Target, a dinitrogenase iron-molybdenum cofactor biosynthesis domain-containing protein from Clostridiaceae: MSKIAVPINKDSISLTLENAPFYQVFNVDGKTIISITDHEPEANLSRQLRSHQVDAVLCGMLQNQTRRDMAVAGVAVFAGVYGNARRAVQHFIENKLNCEPDTGRAFFAGHYSPCAHETEI

Starting minibinder, 67 residues: PPITLEELIEELPKAAKGIDDDDGFDRLASLFQRIIAQMALDPEQRREAEKALEKARREYLERRQRQ

A model of the two together, with the target as the first chain:
């Protein structure tokens, strides 16, 4: 079982991880979403996600310091994702998003995200 | 309910405020452009979205000059 967090505004993934009004945690088993819970972000988001045992975050973009904080907390980051949050998570667990983990390497030098697209708004 | 153009435009200056390098701003701009390309926008809405991005870019550049 895995937990995936997504920063949200209404049904959509927010532009940034740091400024989203809420995030959702998707509890998944294999390729099935079991439950979804809504959370208000706290000041130390990486610590909050770690305390909820979140394995990964899908987001649009994030600042370099946030990326480092997530790495320290052991939360994998998949950036460049947009559109409907539930659909994006479903595609992610079915391996239908073209994602690689955002390790903070050369991706900072380019303007392309490792995760393309998903889905419709 | 899906996010509206107005709500997306509202997120843009908040997102841009935390960016401190040109590569970061270029990534935000690229993401914003991909999102609006998938929305069913008429020409006036598209102009509104592009004006919002232009405004965010101008504000970013002014902030960088003050550093």
């Amino acid at each position: 079982m895995s937990k995936i967090a997504v920063p949200i505004n209404k049904d959509s993934i927010s532009l940034t991880l740091e400024n989203a009004p809420f995030y959702q945690v998707f509890n998944v088993d294999g390729k099935t979403i079991i439950s979804i819970t809504d959370h208000e972000p706290e000041a130390n988001l990486s610590r909050q996600l770690r305390s909820h045992q979140v394995d990964a975050v899908l987001c649009g973009m994030l600042q370099n310091q946030t990326r480092r904080d997530m790495a320290v907390a052991g939360v994998a980051v998949f950036a460049g994702v947009y559109g409907n949050a539930r659909r994006a998570v479903q595609h992610f667990i079915e391996n239908k998003l073209n994602c690689e983990p955002d390790t903070g390497r050369a991706f900072f030098a380019g303007h392309y995200s490792p995760c393309a697209h998903e889905t419709e708004i | 309910p899906p996010i509206t153009l107005e709500e997306l435009i509202e997120e843009l200056p908040k997102a841009a405020k935390g960016i401190d390098d040109d590569d970061g701003f270029d990534r935000l701009a690229s993401l914003f452009q991909r999102i609006i390309a998938q929305m069913a926008l008429d020409p006036e809405q598209r102009r509104e979205a592009e004006k919002a991005l232009e405004k965010a870019r101008r504000e970013y550049l002014e902030r960088r000059q003050r550093q």

The site is mostly loops. Binder helix 1 lies along target Asn9, Lys10, Leu15 and Asn19, while helix 2 covers target Leu15, Gly60, Met61 and Tyr82. All structures and binding effects here are computed, not measured. Each mutant is built on the baseline, the best design so far.

True or false: E11P+D23N is predicted to outbind the starting design.

Result: False, it falls far short, with no reliable pose. Binder Glu11 hydrogen-bonds to target Asn9 and the Leu15 backbone, whereas binder Asp23 has no stable contact. Proline cannot replace those bonds and may distort helix 1, making it the likelier cause.

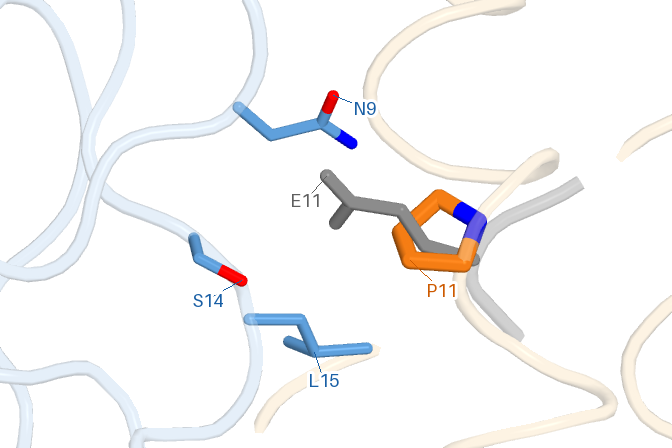
E11P near target Asn9, Ser14 and Leu15, with the old side chain gray, the new one orange and the target blue. In every panel, a dashed line is a polar contact in that particular model; the text follows the consensus of the predictions, so the two can differ.

Suppose we swap in K14A+L31F. Is that a predicted upgrade for binding?

Result: Yes, an upgrade, and the new baseline. Binder Phe31 keeps leucine's packing on target Leu15, Gly60 and Tyr82 and adds Gly80, perhaps because a flat ring fits well against glycines. Binder position 14 loses its backbone hydrogen bond to target Asn19. The pose also shifts, bringing the binder's connecting loop onto target Gln63, so neither substitution earns sole credit.

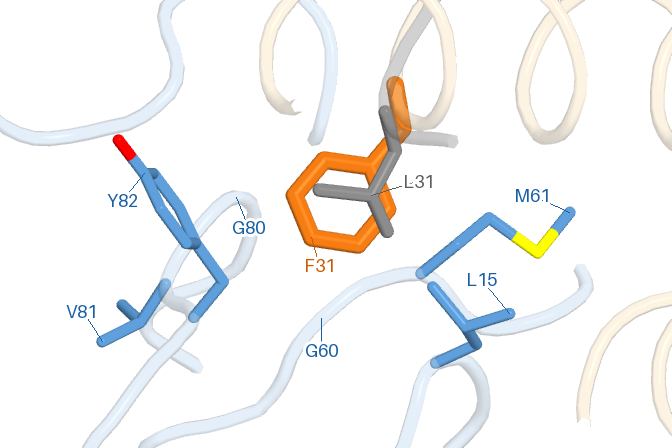
L31F among target Leu15, Gly60, Met61, Gly80, Val81 and Tyr82.

Is the predicted effect of G18N+D23L on affinity enhancing, neutral or detrimental?

Result: Strongly detrimental. Binder Asn18 retains glycine's backbone bond to target Gln63, but Leu23 gives up a faint contact with target Asn64. Binder Ile19 also leaves target Met61 and Gln63, suggesting a disturbed loop.

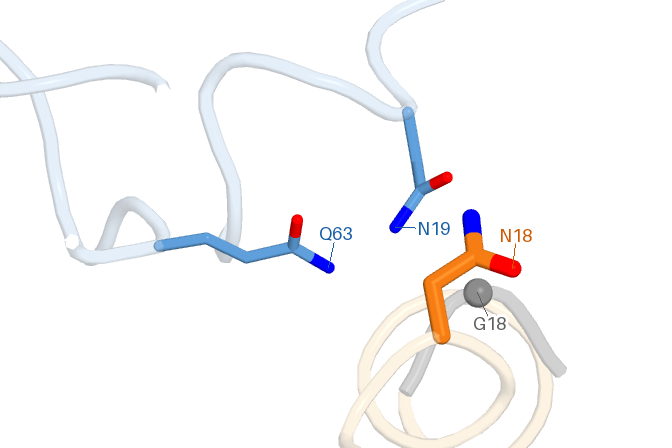
G18N beside target Asn19 and Gln63.

Is L12E+A15K+Q38V expected to bind more tightly than the baseline?

Result: No, far less tightly, and the pose becomes uncertain. Binder Leu12 and Ala15 both touch target Leu15, so two charges probably suit this hydrophobic spot poorly. Valine also cannot make binder Gln38's hydrogen bond to target Tyr82.

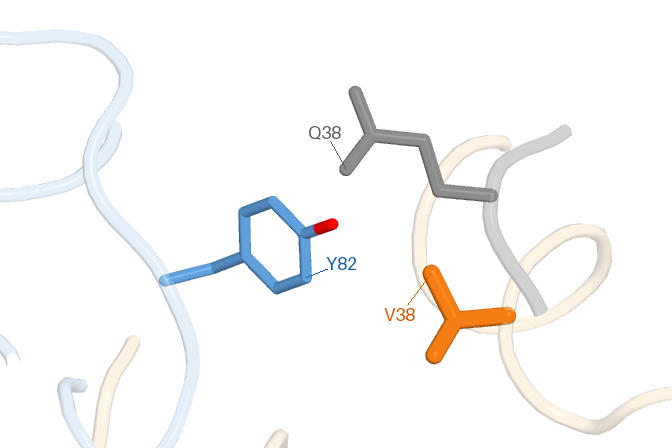
Q38V near target Tyr82, overlaid on the baseline pose.

True or false: A15E+R34N beats the baseline in predicted binding.

Result: False, it does far worse and finds no convincing placement. Binder Arg34 only grazes target Pro101 and Asp102, whereas Ala15 rests on target Leu15. A larger, charged residue at 15 is the more plausible problem, though it is not tested alone.

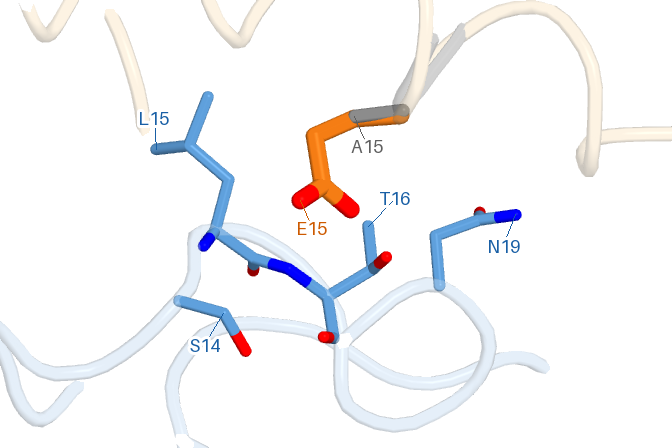
A15E near target Ser14, Leu15, Thr16 and Asn19, overlaid on the baseline pose.

Would swapping in E11K+L12K+D23L be an upgrade for modelled binding?

Result: No, a large downgrade, without a dependable pose. Lysine cannot accept hydrogen bonds as binder Glu11 does, and replacing binder Leu12 puts another charge by target Leu15. The light touch of binder Asp23 on target Asn64 is also at stake.

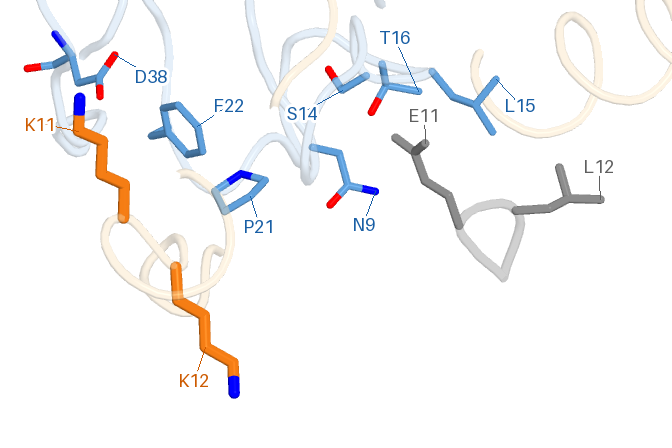
E11K+L12K near target Asn9, Ser14, Leu15 and Thr16, overlaid on the baseline pose.

Classify the predicted effect of E11F+R34K on affinity: enhancing, neutral or detrimental?

Result: Severely detrimental, leaving the binder's position unresolved. The change at the peripheral binder Arg34 keeps its charge. Suspicion falls on binder Phe11, whose ring cannot reproduce glutamate's bonds to target Asn9 and the Leu15 backbone.

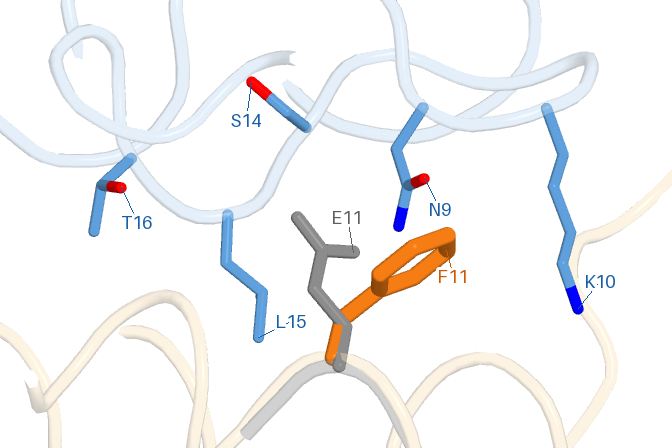
E11F near target Asn9, Lys10, Ser14 and Leu15, overlaid on the baseline pose.

Does E11S bind more tightly than the baseline in the prediction?

Result: No, much less tightly, with no trustworthy pose. This single substitution shows that binder position 11 matters. Serine is polar but probably too short to bond and pack along target Asn9, Ser14 and Leu15 as glutamate does.

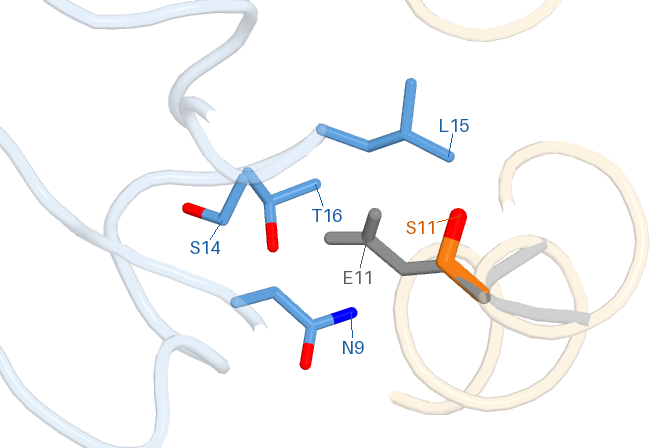
E11S near target Asn9, Ser14, Leu15 and Thr16, overlaid on the baseline pose.

True or false: E11N+G18H+I19E is expected to outperform the baseline.

Result: False, it badly underperforms and does not dock convincingly. The mutant shortens binder residue 11, adds bulk where Gly18 bonds to target Gln63, and puts a charge where Ile19 meets target Met61 and Gln63. Any of these could contribute.

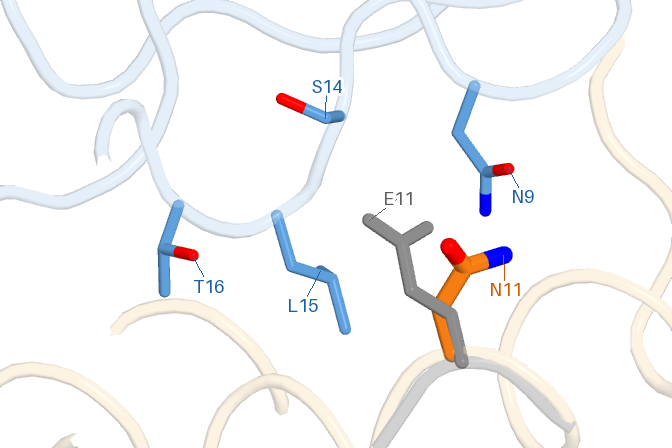
E11N near target Asn9, Ser14, Leu15 and Thr16, overlaid on the baseline pose.

Suppose G24D goes in. Is that an upgrade for predicted binding?

Result: Yes, and it becomes the baseline. Binder Gly24, in helix 2, merely brushes target Met61. Aspartate packs against target Met61 and Gln63 and hydrogen-bonds to the Asn64 backbone, while binder Leu28 gains contact with Met61. This apparently outweighs the loss of binder Ile19's packing on Met61 and Asp20's backbone bond to Gln63.

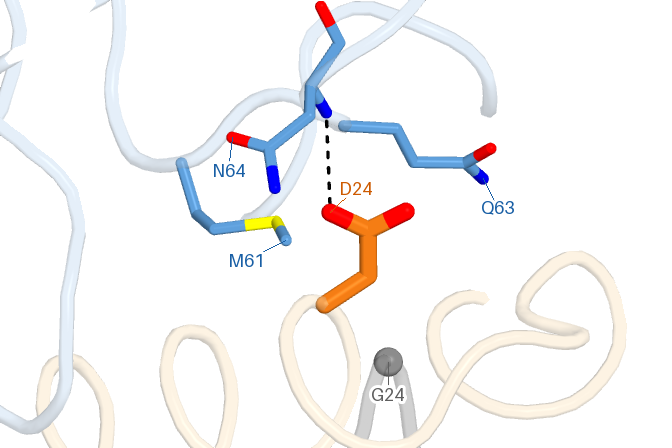
G24D beside target Met61, Gln63 and Asn64.

Is E11N alone predicted to be enhancing, neutral or detrimental for affinity?

Result: Strongly detrimental. Binder Asn11 keeps both hydrogen bonds, to target Asn9 and the Leu15 backbone, but loses packing on Ser14. Binder Asp24, Phe31 and Gln38 each shed a contact too. Perhaps the shorter side chain makes its bonds at the expense of helix 2's fit.

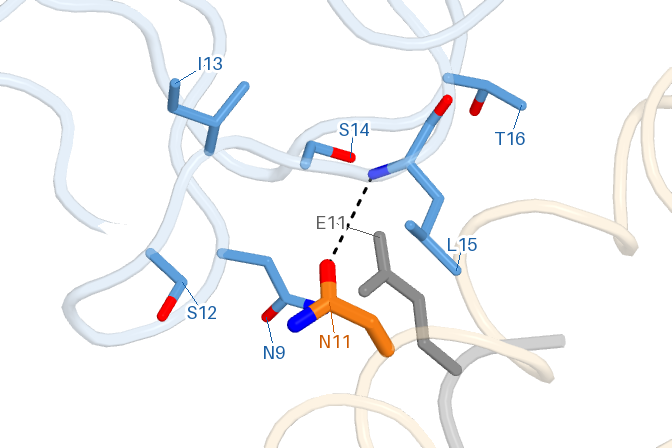
E11N near target Asn9, Ser12, Ser14 and Leu15.

Should L28P bind more tightly than the baseline, according to the prediction?

Result: No, far less tightly, and no clear pose emerges. Binder Leu28 lies against target Met61. Proline removes that hydrophobic reach and probably kinks helix 2.

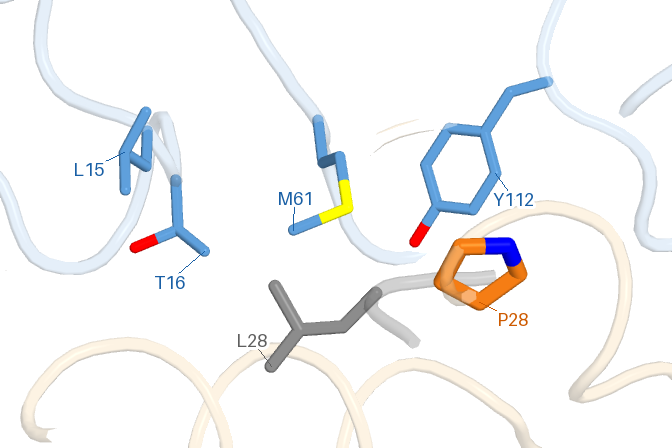
L28P near target Leu15, Thr16, Met61 and Tyr112.

True or false: E11Q+P13A+Q38A outperforms the baseline in computed binding.

Result: True, and all three are carried forward. Binder Gln11 has glutamate's length and keeps the bond to the target Leu15 backbone, though not the one to Asn9. Binder Ala38 still touches target Tyr82. Position 13 makes no lasting contact either way, but alanine may steady helix 1. Binder Glu7 gains a salt bridge to target Lys10, and Leu28 meets target Leu15 as Leu8, Leu12 and Ala15 leave it. The credit cannot be divided.

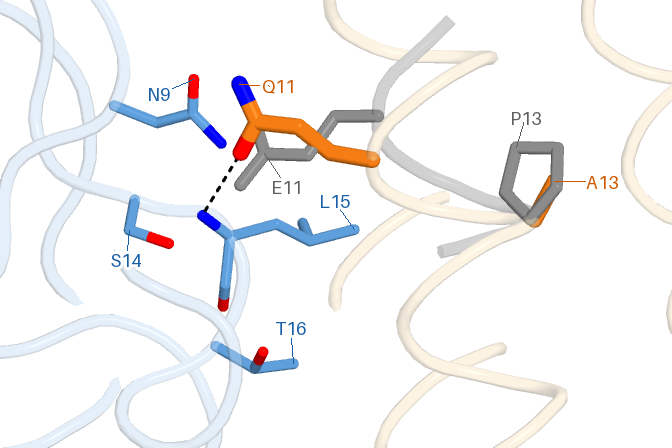
E11Q+P13A near target Asn9, Ser14, Leu15 and Thr16.

If we introduce I3H+D24K, is that a predicted upgrade?

Result: No, a large downgrade. Binder Asp24 packs on target Gln63 and bonds to both the backbone and side chain of Asn64. Lysine instead reaches target Ile121, and the pose shifts. Binder His3 loses only marginal contacts, so the lost Asn64 bonds seem the likelier cause.

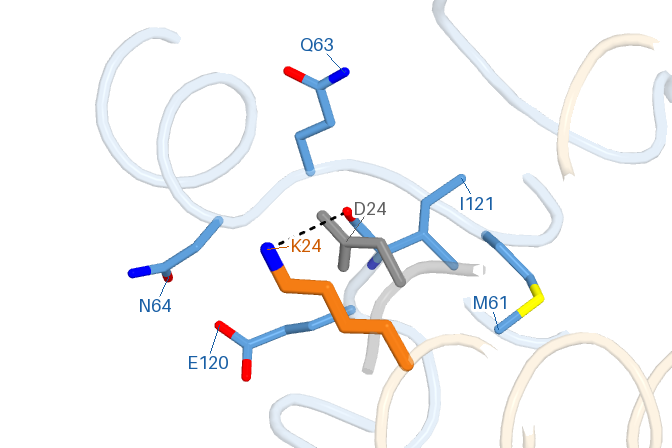
D24K with target Met61, Gln63, Asn64, Glu120 and Ile121.

How does Q11T+F31L classify for predicted affinity: enhancing, neutral or detrimental?

Result: Detrimental. Binder Thr11 bonds to target Asn9 but misses the Leu15 backbone. Binder Leu31 retains target Leu15, Gly60 and Met61 but lacks the ring's reach to Gly80 and Tyr82. Both smaller side chains may contribute.

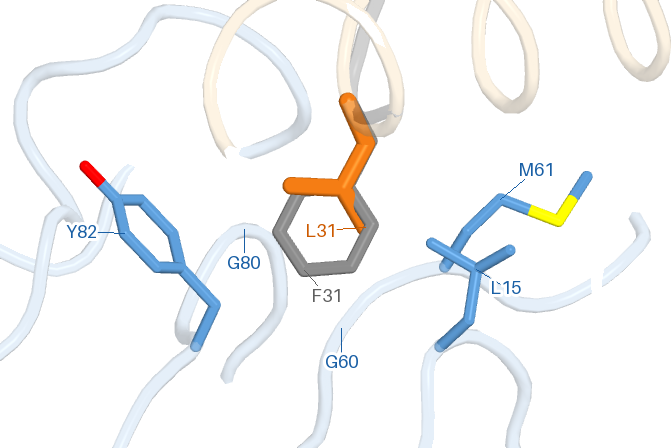
F31L among target Leu15, Gly60, Met61, Gly80 and Tyr82, with the old binder overlaid on the new pose.

Is R27K modelled to bind more tightly than the baseline?

Result: No, about as tightly, so the baseline keeps arginine. Binder Lys27 likewise packs on target Met61 and bonds to Asn64 and the Leu62 backbone, although its charge sits near target Arg67. Either long hydrogen-bond donor seems to serve.

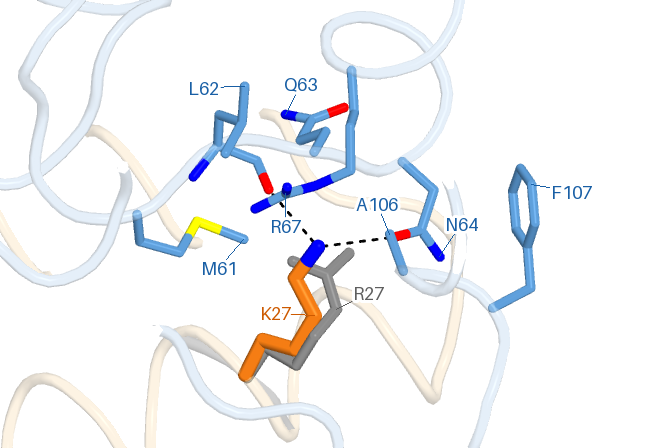
R27K near target Met61, Leu62, Asn64 and Arg67.

True or false: P1N+Q11K+A14L is predicted to bind better than the baseline.

Result: False, it is far worse. Binder Lys11 still touches target Leu15 but loses the bond to its backbone and the packing on Asn9, probably the main cost. Binder Asn1 drops proline's contact with target Asp11, while Leu14, like alanine, only skims target Asn19.

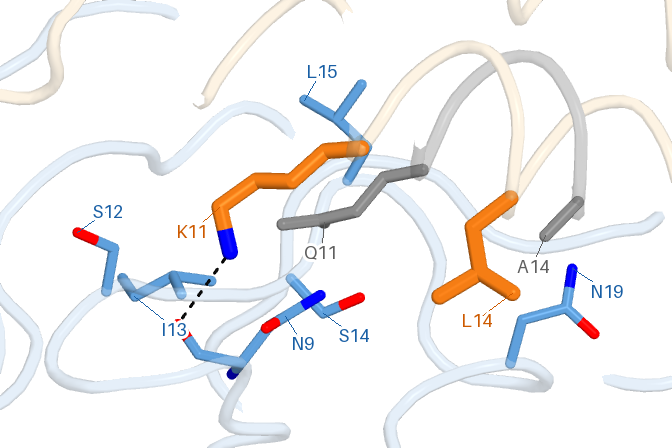
Q11K+A14L near target Asn9, Ser14, Leu15 and Asn19.

Suppose we try Q11Y+R34L. Is an upgrade in binding expected?

Result: No, a steep downgrade. Binder Tyr11 bonds to target Asn9 but abandons Leu15. Binder Leu34 packs on target Tyr82, giving up arginine's bond to the Gly80 backbone and its contact with Ala116. Binder Asp23 and Asp24 also lose bonds to target Asn64. The added hydrophobic contact apparently does not compensate.

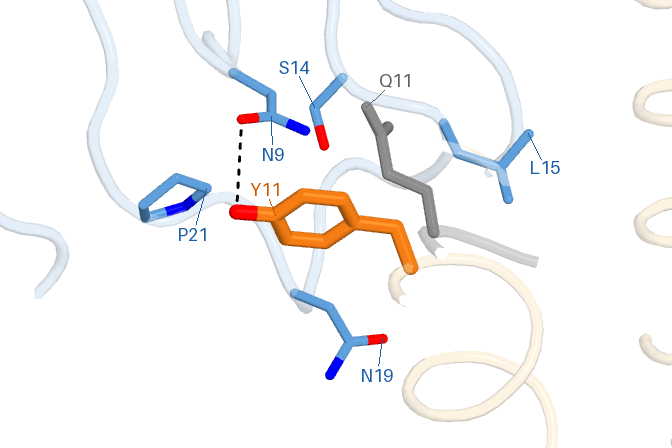
Q11Y near target Asn9, Ser14, Leu15, Asn19 and Pro21.

Classify L28F by its predicted effect on affinity: enhancing, neutral or detrimental?

Result: Strongly detrimental. Binder Phe28 keeps leucine's packing on target Leu15 and Met61 and adds Thr16, while binder Ile19 leaves target Gln63. These contacts do not explain so large a drop, though the ring may crowd the interface.

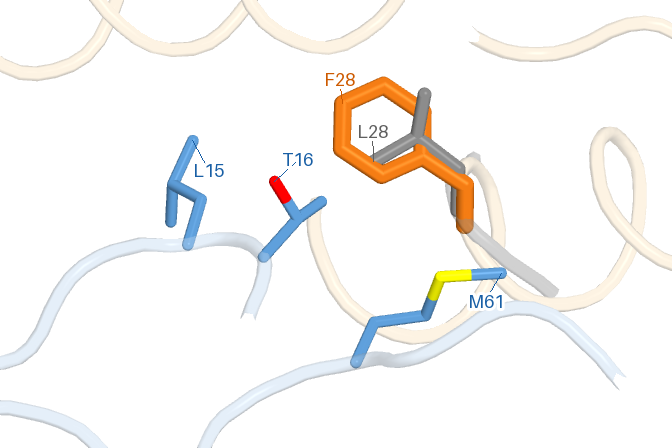
L28F against target Leu15, Thr16 and Met61.

The best design combines E11Q+P13A+K14A+G24D+L31F+Q38A. It has a confidently modelled interface and is predicted to bind far better than the start.

Final sequence: PPITLEELIEQLAAAAKGIDDDDDFDRLASFFQRIIAAMALDPEQRREAEKALEKARREYLERRQRQ

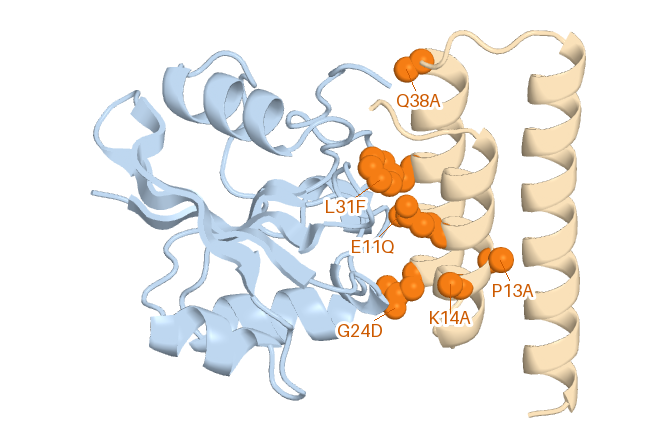
The final complex, with the target pale blue, the binder pale orange and the substituted side chains as orange spheres.

The predictions favor a hydrophobic center with polar anchors on either side. In the center, binder position 28 suits leucine against target Leu15 and Met61. The preferred designs have phenylalanine at 31, reaching target Gly60, Gly80 and Tyr82, with binder Ile35 and Ala38 also resting on Tyr82.

On one side, binder position 11 favors glutamine or glutamate, long enough to pack on target Asn9 and bond to the Leu15 backbone. On the other, aspartate at binder 24 and arginine or lysine at 27 bond to the target's Leu62 to Asn64 stretch.

The predictions argue against short, aromatic or positive side chains at binder 11, proline at 11 or 28, and phenylalanine at 28. Charges at binder 12 and 15 and lysine at 24 also look unfavorable, though they appear only alongside other substitutions.